# Nanobody variants against a bacterial malonyl-[acyl-carrier protein] O-methyltransferase

Target: MVHERFQAVDKAQLARRFGAAARHYDAHARFQQEVGLALLERMPDRQVGTDLTVSGLDLGCGTGFFLLALAGRCNDLTGLDLAPGMLAQAALRGSGARLLCGDAEQLPFADETFDWVFSSLALQWCERPAQAFAELHRVLKPDGRLLFSTLLAESLWQLREAWRTVDECDHVNRFLSLPQLQHAIAAGGFAAPALESLTWSLGYPELNGLLRDLKGIGASQVNDERHTGLSSRQRLLRLSQAYEAHRQPDGLLAASYQVCLGQLIRR

Starting nanobody, numbered sequentially: QVQLVESGGGLVQPGGSLRLSCAASRSLFDFILVGWYRQAPGKERESVASHFLSGTTTYADSVKGRFTISRDNAKNTVYLQMNSLKPEDTAVYYCTTQDADTFEVSWGQGTQVTVSS

The predicted pose of the binder on its target:
């Protein structure tokens, strides 16, 4: 009886750190937050130490989860996202950031506007990665920094492997390999990038959870539906069976993300 | 503010093991992320391992499978178990914490690890 009350207090404290519904967290939302936290830890110039104006950009800010933290690292914060619905949610954060709708491949900013750009898990959706890096190079001031995270080609290999046993369609978005990312960075005008490759493994009780998360973030492709040998239901049943090969001893299906964390400096 | 004190460094032969400890002056539940960085002479600091409050751990590719991060919440201590040490692991190792509310990062003073024959 007494131990249960002490455990409840400890549980309530933990829930406060992650919110009242921490045990109901979407695995993918937690992944996105953790990647952004890792990226934020790597920001070396935390202090705004003078009367100089420091301008920062949160590129692909989404619902603005990081805007409050980033506001402590500049005097003039801008958040940009392609999705107006995301920006409506970001406005509720109370960060004081200017929020703009725009495309990373054609940034609505003048040359040499920002001292730094923070971009977590946003650039992998660009059709022309080299153009996005060129725009980022353009809008950064000399000695300005880009800190970014993106997904690499080894991400979701379990899902790709399982689909290969079902049909010949490409059901998972292709991410750049590390060499392709390096090429895009160089083509964008950045020299000597500092890149780290890290692996996150997410656990799902069932495949539907993974598929729902991927659809919600636009990471699944519906292409090449000309294959007529199996129905959509038959394909999903075969996929679920094949994916059981990735069930871990804890009972969860593994889904891996290979994440690149990058720091680039405009010279 | 938080004080972080690293210990357990030293000189070890290649293939050997060391266990680093980092004592925090506050509850580890105050931090969304705790971890280890290292810096070799003339090189940039690099992440070695991280442990999120959620239980997620991450490792640099160069140490994956050889190093294990862990924590003892009752002792407010973070550990780095380093096995199969290589000369390339020679560096000053720093404990880090990221505050769960402000996301501010704190660093320890570091502990030297030297791997040589």
């Amino acid at each position: 009886m007494v131990h249960e009350r002490f455990q409840a207090v400890d549980k309530a404290q933990l829930a406060r750190r992650f919110g009242a519904a921490a045990r109901h967290y979407d695995a993918h939302a937690r992944f996105q937050q953790e990647v952004g936290l890792a990226l934020l830890e790597r920001m070396p110039d935390r202090q705004v130490g003078t009367d100089l104006t420091v301008s920062g950009l949160d590129l692909g800010c989404g619902t603005g989860f990081f805007l409050l933290a980033l506001a402590g690292r500049c005097n003039d914060l801008t958040g940009l996202d392609l999705a107006p619905g995301m920006l409506a949610q970001a406005a509720l954060r109370g960060s004081g950031a200017r929020l703009l709708c725009g495309d990373a491949e054609q940034l609505p900013f003048a040359d040499e506007t920002f001292d730094w750009v923070f971009s977590s898990l946003a650039l992998q959706w660009c059709e022309r990665p080299a153009q996005a890096f060129a725009e980022l190079h353009r809008v950064l001031k000399p000695d300005g920094r880009l800190l970014f995270s993106t997904l690499l080609a080894e991400s979701l290999w379990q899902l790709r492997e399982a689909w290969r046993t079902v049909d010949e369609c490409d059901h998972v978005n292709r991410f750049l390999s590390l060499p392709q990312l390096q090429h895009a960075i160089a083509a964008g005008g950045f020299a000597a990038p500092a890149l780290e490759s890290l692996t996150w493994s997410l656990g799902y009780p069932e495949l539907n959870g993974l598929l729902r998360d991927l659809k919600g973030i636009g990471a699944s492709q519906v292409n090449d539906e000309r294959h007529t040998g199996l129905s959509s239901r038959q394909r999903l049943l075969r996929l679920s069976q094949a994916y059981e090969a990735h069930r871990q001893p804890d009972g969860l299906l593994a889904a891996s993300y290979q994440v690149c964390l990058g720091q680039l400096i405009r010279r | 503010q938080v004080q972080l004190v690293e210990s357990g460094g030293g000189l070890v032969q290649p293939g050997g093991s060391l266990r680093l400890s980092c004592a925090a002056s506050r509850s580890l539940f105050d931090f969304i992320l705790v971890g280890w960085y290292r810096q070799a002479p003339g090189k940039e600091r690099e992440s070695v391992a991280s442990h999120f409050l959620s239980g997620t751990t991450t490792y640099a590719d160069s140490v994956k499978g050889r190093f294990t991060i862990s924590r003892d919440n009752a002792k407010n201590t973070v550990y780095l178990q380093m096995n199969s040490l290589k000369p390339e692991d020679t560096a000053v190792y720093y404990c880090t914490t990221q505050d769960a509310d402000t996301f501010e990062v704190s660093w320890g003073q570091g502990t030297q690890v030297t791997v040589s024959s």

All structures and binding changes described here were computed predictions, not measurements.

## CDR2 and nearby CDR1

The first variant combined p.Phe52Ile and p.Ser54Trp in CDR2. Phe52 had rested against target Glu34, Leu37 and Trp200, while Ser54 hydrogen-bonded to Glu34. Predicted affinity was far lower, and no reliable pose emerged. Losing either the aromatic ring or the hydroxyl could have been responsible.

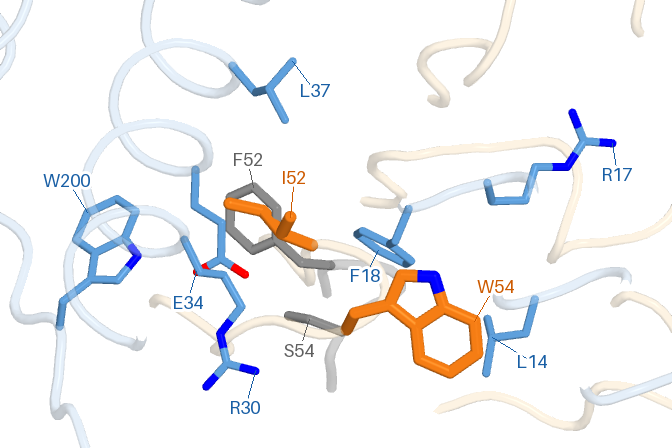
Replacements p.Phe52Ile and p.Ser54Trp overlaid on the parent pose near target Glu34, Leu37 and Trp200, with old side chains gray, new ones orange and target residues blue. These views use one predicted model apiece and draw its polar contacts as dashes; the discussion ignores those that don't recur across predictions.

Next, p.Leu33Val shortened a CDR1 side chain lying against target Glu41, and p.Phe52Glu replaced the ring beside Glu34, Leu37 and Trp200. The pair was computed to be strongly unfavorable, leaving the pose uncertain. A carboxylate probably suited neither the hydrophobic patch nor acidic Glu34, although the two effects were not separated.

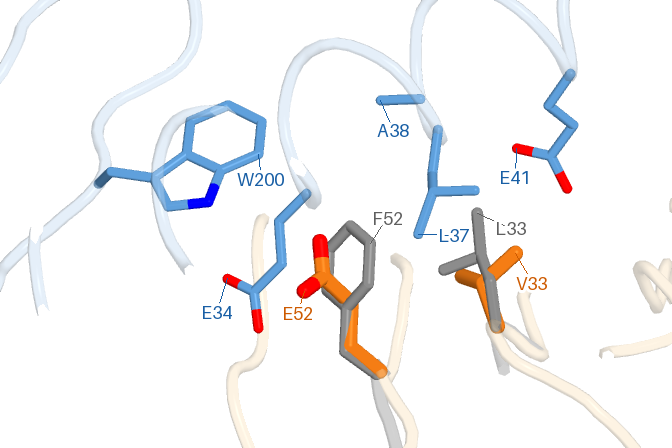
Replacements p.Leu33Val and p.Phe52Glu overlaid on the parent pose near target Glu34, Leu37, Glu41 and Trp200.

In p.Thr58Val, a methyl replaced the hydroxyl of a CDR2 residue touching target Trp200. Predicted binding was improved, and this variant became the parent sequence. Valine kept that contact and added Leu198, suggesting that this face of the target's strand preferred a nonpolar partner.

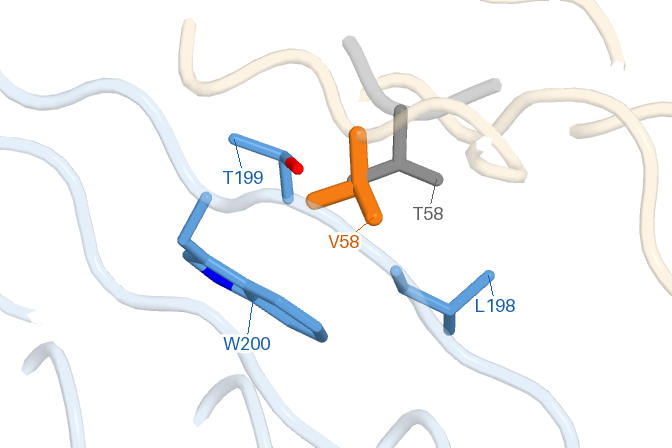
Replacement p.Thr58Val beside target Leu198, Thr199 and Trp200.

Binder Thr56, which lay against target Glu34 and hydrogen-bonded to it, was changed by p.Thr56Lys. A large predicted loss followed, with no dependable pose. Lysine's charge complemented glutamate, but its long chain presumably could not reproduce threonine's close fit.

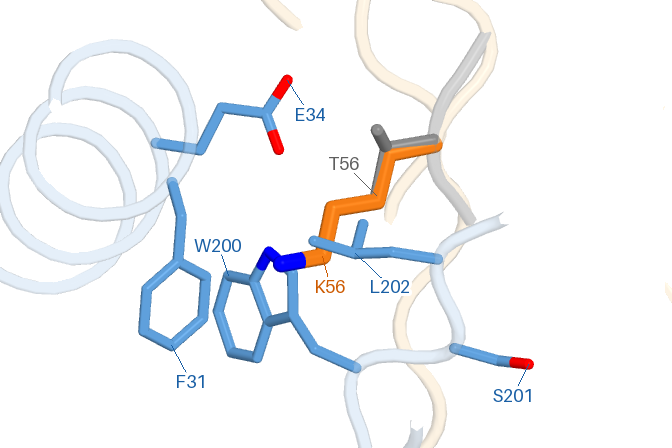
Replacement p.Thr56Lys overlaid on the parent pose near target Glu34, Trp200 and Leu202.

In the parent sequence, Ser54 touched target Arg30 as well as bonding to Glu34. With p.Ser54Glu, predicted affinity was much lower and the nanobody could not be placed with confidence. Glutamate likely traded a hydrogen-bond donor for repulsion from Glu34, and also added bulk.

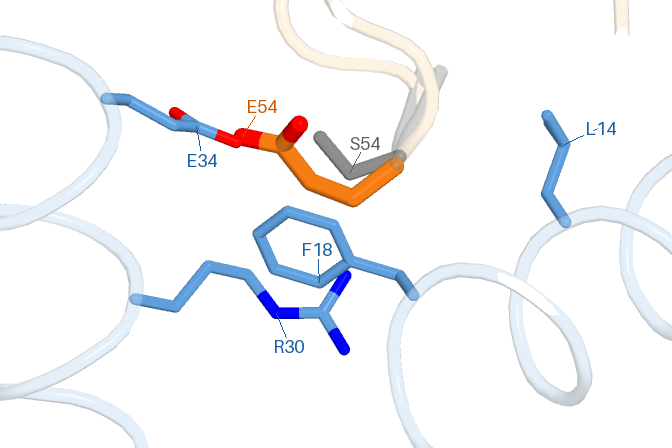
Replacement p.Ser54Glu overlaid on the parent pose near target Arg30 and Glu34.

The replacement p.Ser54Asn put a neutral amide at the same spot beside target Arg30 and Glu34. Predicted binding was sharply reduced, again without a trustworthy pose. Since asparagine could also donate hydrogen bonds, serine's size and geometry seemed to matter beyond polarity alone.

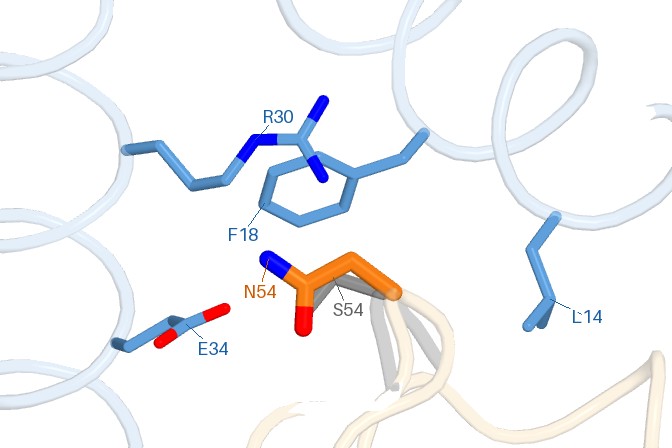
Replacement p.Ser54Asn overlaid on the parent pose near target Arg30 and Glu34.

## The loops around the Glu34–Glu41 helix

One variant paired p.Gln98Asn with p.Phe103Val in CDR3. Gln98 had touched target Leu37 and hydrogen-bonded to its backbone, while Phe103 covered Leu37, Leu40, Phe65 and Ala69. The result was a large predicted loss. The pose moved, with Asn98 only grazing Leu37 and Glu41, and Val103 only Leu37. Both side chains may have been too short, though neither was tested alone.

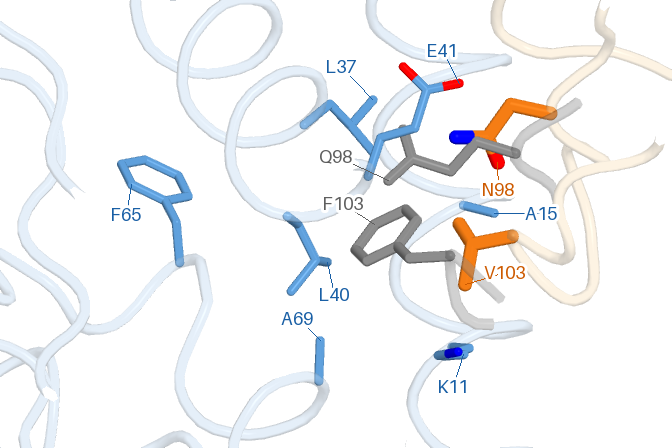
Replacements p.Gln98Asn and p.Phe103Val near target Leu37, Leu40, Glu41, Phe65 and Ala69.

The CDR2 replacement p.Gly55Pro altered a residue with no consistent target contact. It was computed to be unfavorable. Proline made no lasting contact either, so contacts offered no explanation. Its rigid ring may have strained the loop between binder Ser54 and Thr56.

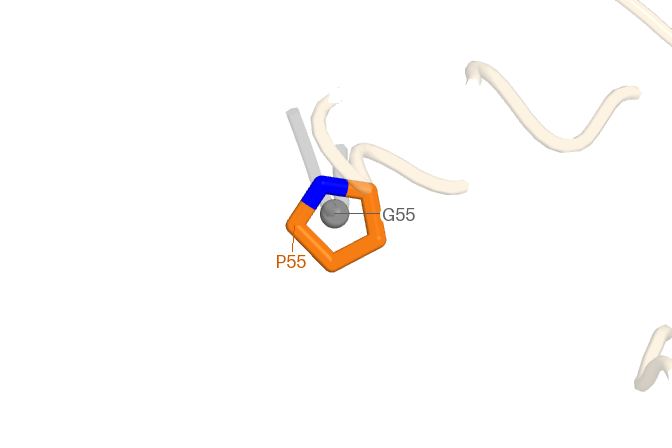
Replacement p.Gly55Pro, with no target residue near enough to be drawn.

With p.Thr56Arg, a guanidinium group took the place of the hydroxyl bonded to target Glu34. Predicted affinity was far lower, and no convincing pose was found. As with lysine, opposite charge apparently could not make up for losing a compact side chain.

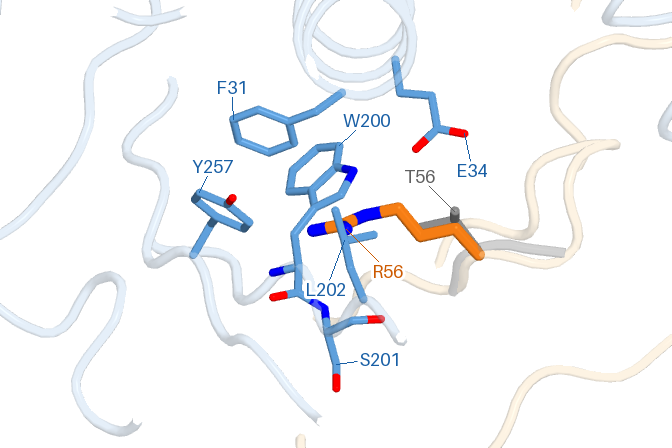
Replacement p.Thr56Arg overlaid on the parent pose near target Glu34, Trp200 and Leu202.

Binder Leu33, which by then only brushed target Leu37, Ala38 and Glu41, was enlarged by p.Leu33Trp. Predicted binding was greatly reduced. Tryptophan found no stable contact, and the nanobody shifted. Binder Thr57 and Asp61 gained hydrogen bonds to the target's strand, but framework Tyr37 and Ser47 lost theirs to Arg42, and Tyr37 stopped packing against Glu41. The bulky ring probably pushed the framework off the helix.

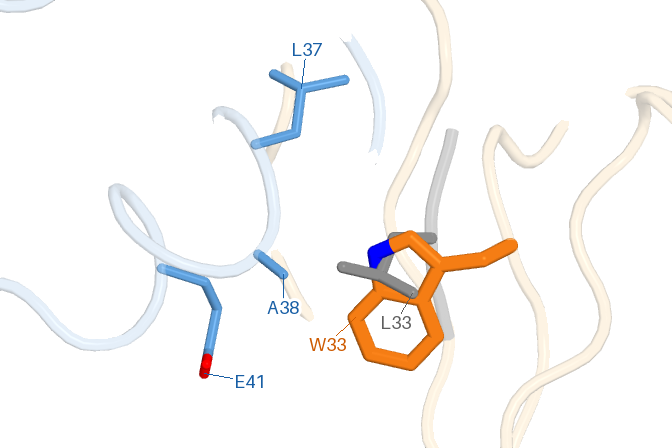
Replacement p.Leu33Trp near target Leu37, Ala38 and Glu41.

Another variant carried p.Phe29Asp, at a CDR1 position without regular target contact, and p.Ser54Gly, at the serine beside target Arg30 and Glu34. Together they were computed to be highly unfavorable. Neither new residue engaged the target steadily, although binder Asp61 gained a hydrogen bond to Gln258 and Gln98 settled against Glu41. The missing hydroxyl fitted the other results at position 54, but Asp29 could also have contributed.

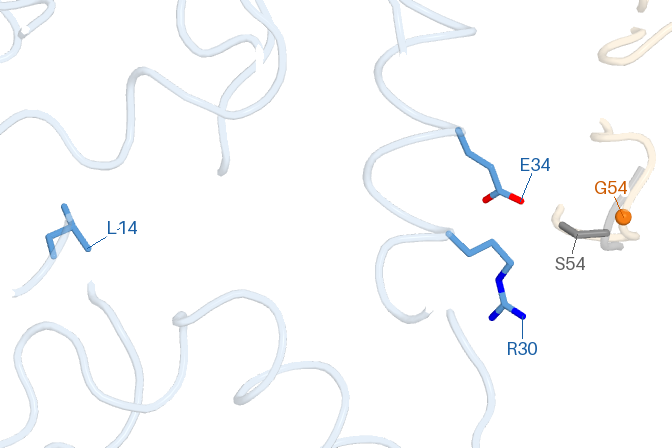
Replacement p.Ser54Gly near target Arg30 and Glu34.

## The target's strand and the Glu41 region

At the end of CDR2, p.Tyr59Arg replaced a residue in light contact with target Ser197, Leu198 and Thr199. This gave a predicted gain and was carried into the parent sequence. Arg59 formed a backbone-to-backbone hydrogen bond with Thr199, and binder Thr57 formed another with Ser201. Binder Asp61 also met Leu198 and bonded to the Thr199 backbone. The benefit seemed to come from strand pairing rather than arginine's charge.

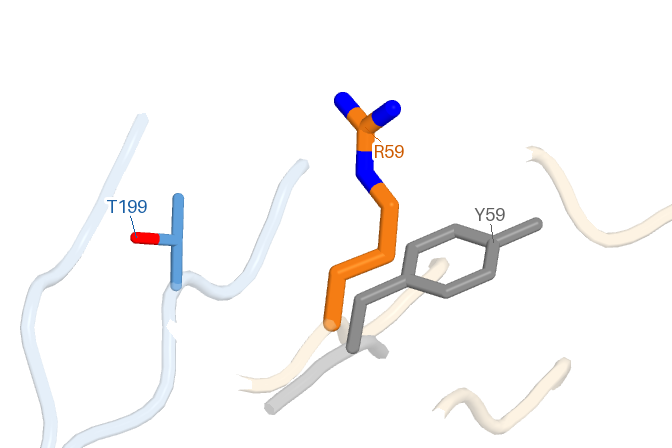
Replacement p.Tyr59Arg beside target Thr199.

The replacement p.Leu33Asp introduced an acid where leucine had skimmed target Ala38 and Glu41. Predicted affinity was much lower. Asp33 sat close to the like-charged Glu41, and repulsion probably drove the accompanying shift in pose. Binder Phe52 left Leu37, Lys64 left Thr199, and Asp61 lost its bond to the Thr199 backbone.

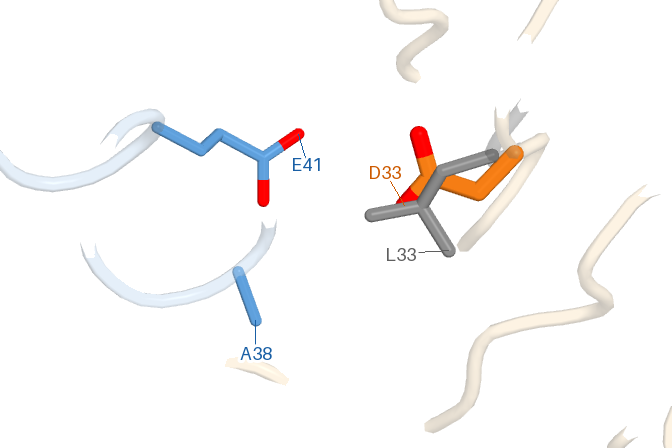
Replacement p.Leu33Asp near target Ala38 and Glu41.

In the variant with p.Arg59Thr and p.Gln98Met, the old arginine had paired with the backbone of target Thr199, and the old glutamine had bonded to the backbone of Leu37. Predicted binding was improved, and both replacements were kept. Thr59 preserved the pairing, as expected of a main-chain interaction, while Met98 lay against Leu37 and Glu41. Binder Ile32 and Ala100 gained contact with His24, and Leu53 with Ala21. Methionine's flexible nonpolar chain may have suited the helix, but neither replacement could be credited alone.

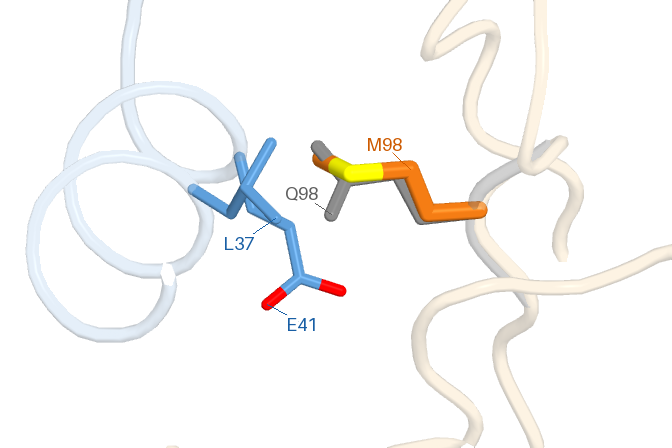
Replacement p.Gln98Met beside target Leu37 and Glu41, with the parent overlaid on the new pose.

## The resulting interface

The best design carried p.Thr58Val, p.Tyr59Thr and p.Gln98Met. Its interface was modelled with confidence, and its predicted affinity was far higher than at the start.

Best design: QVQLVESGGGLVQPGGSLRLSCAASRSLFDFILVGWYRQAPGKERESVASHFLSGTTVTADSVKGRFTISRDNAKNTVYLQMNSLKPEDTAVYYCTTMDADTFEVSWGQGTQVTVSS

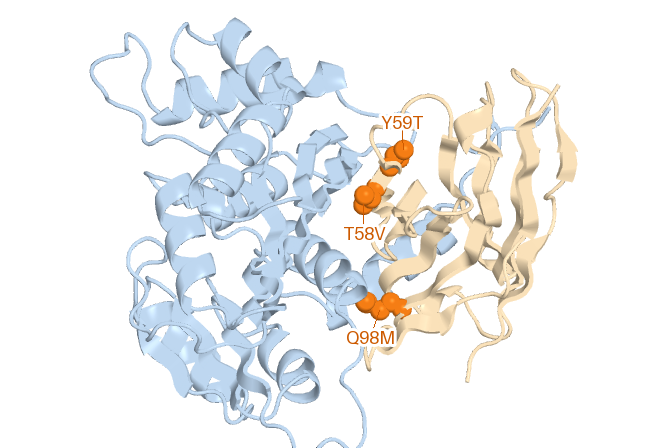
The whole complex, with the target pale blue, the nanobody pale orange and side chains that differ from the start as orange spheres.

On the target's helix, the predictions favored small hydroxyl side chains at binder positions 54 and 56, which ended up bonded to Arg30 and Glu34. Hydrophobic Phe52, Met98 and Phe103 surrounded target Leu37. Framework Tyr37 bonded to Glu41 and Arg42, and Ser47 to Arg42.

Along the target's strand, they favored backbone pairing through binder positions 57, 59 and 61, with nonpolar Val58 against Leu198 and Trp200. Both arginine and threonine supported that pairing at position 59.

The predictions argued against larger side chains at binder position 54, long basic ones at 56, proline at 55, and bulk or negative charge at 33. They also favored keeping the rings of Phe52 and Phe103, though these were only ever replaced alongside another residue.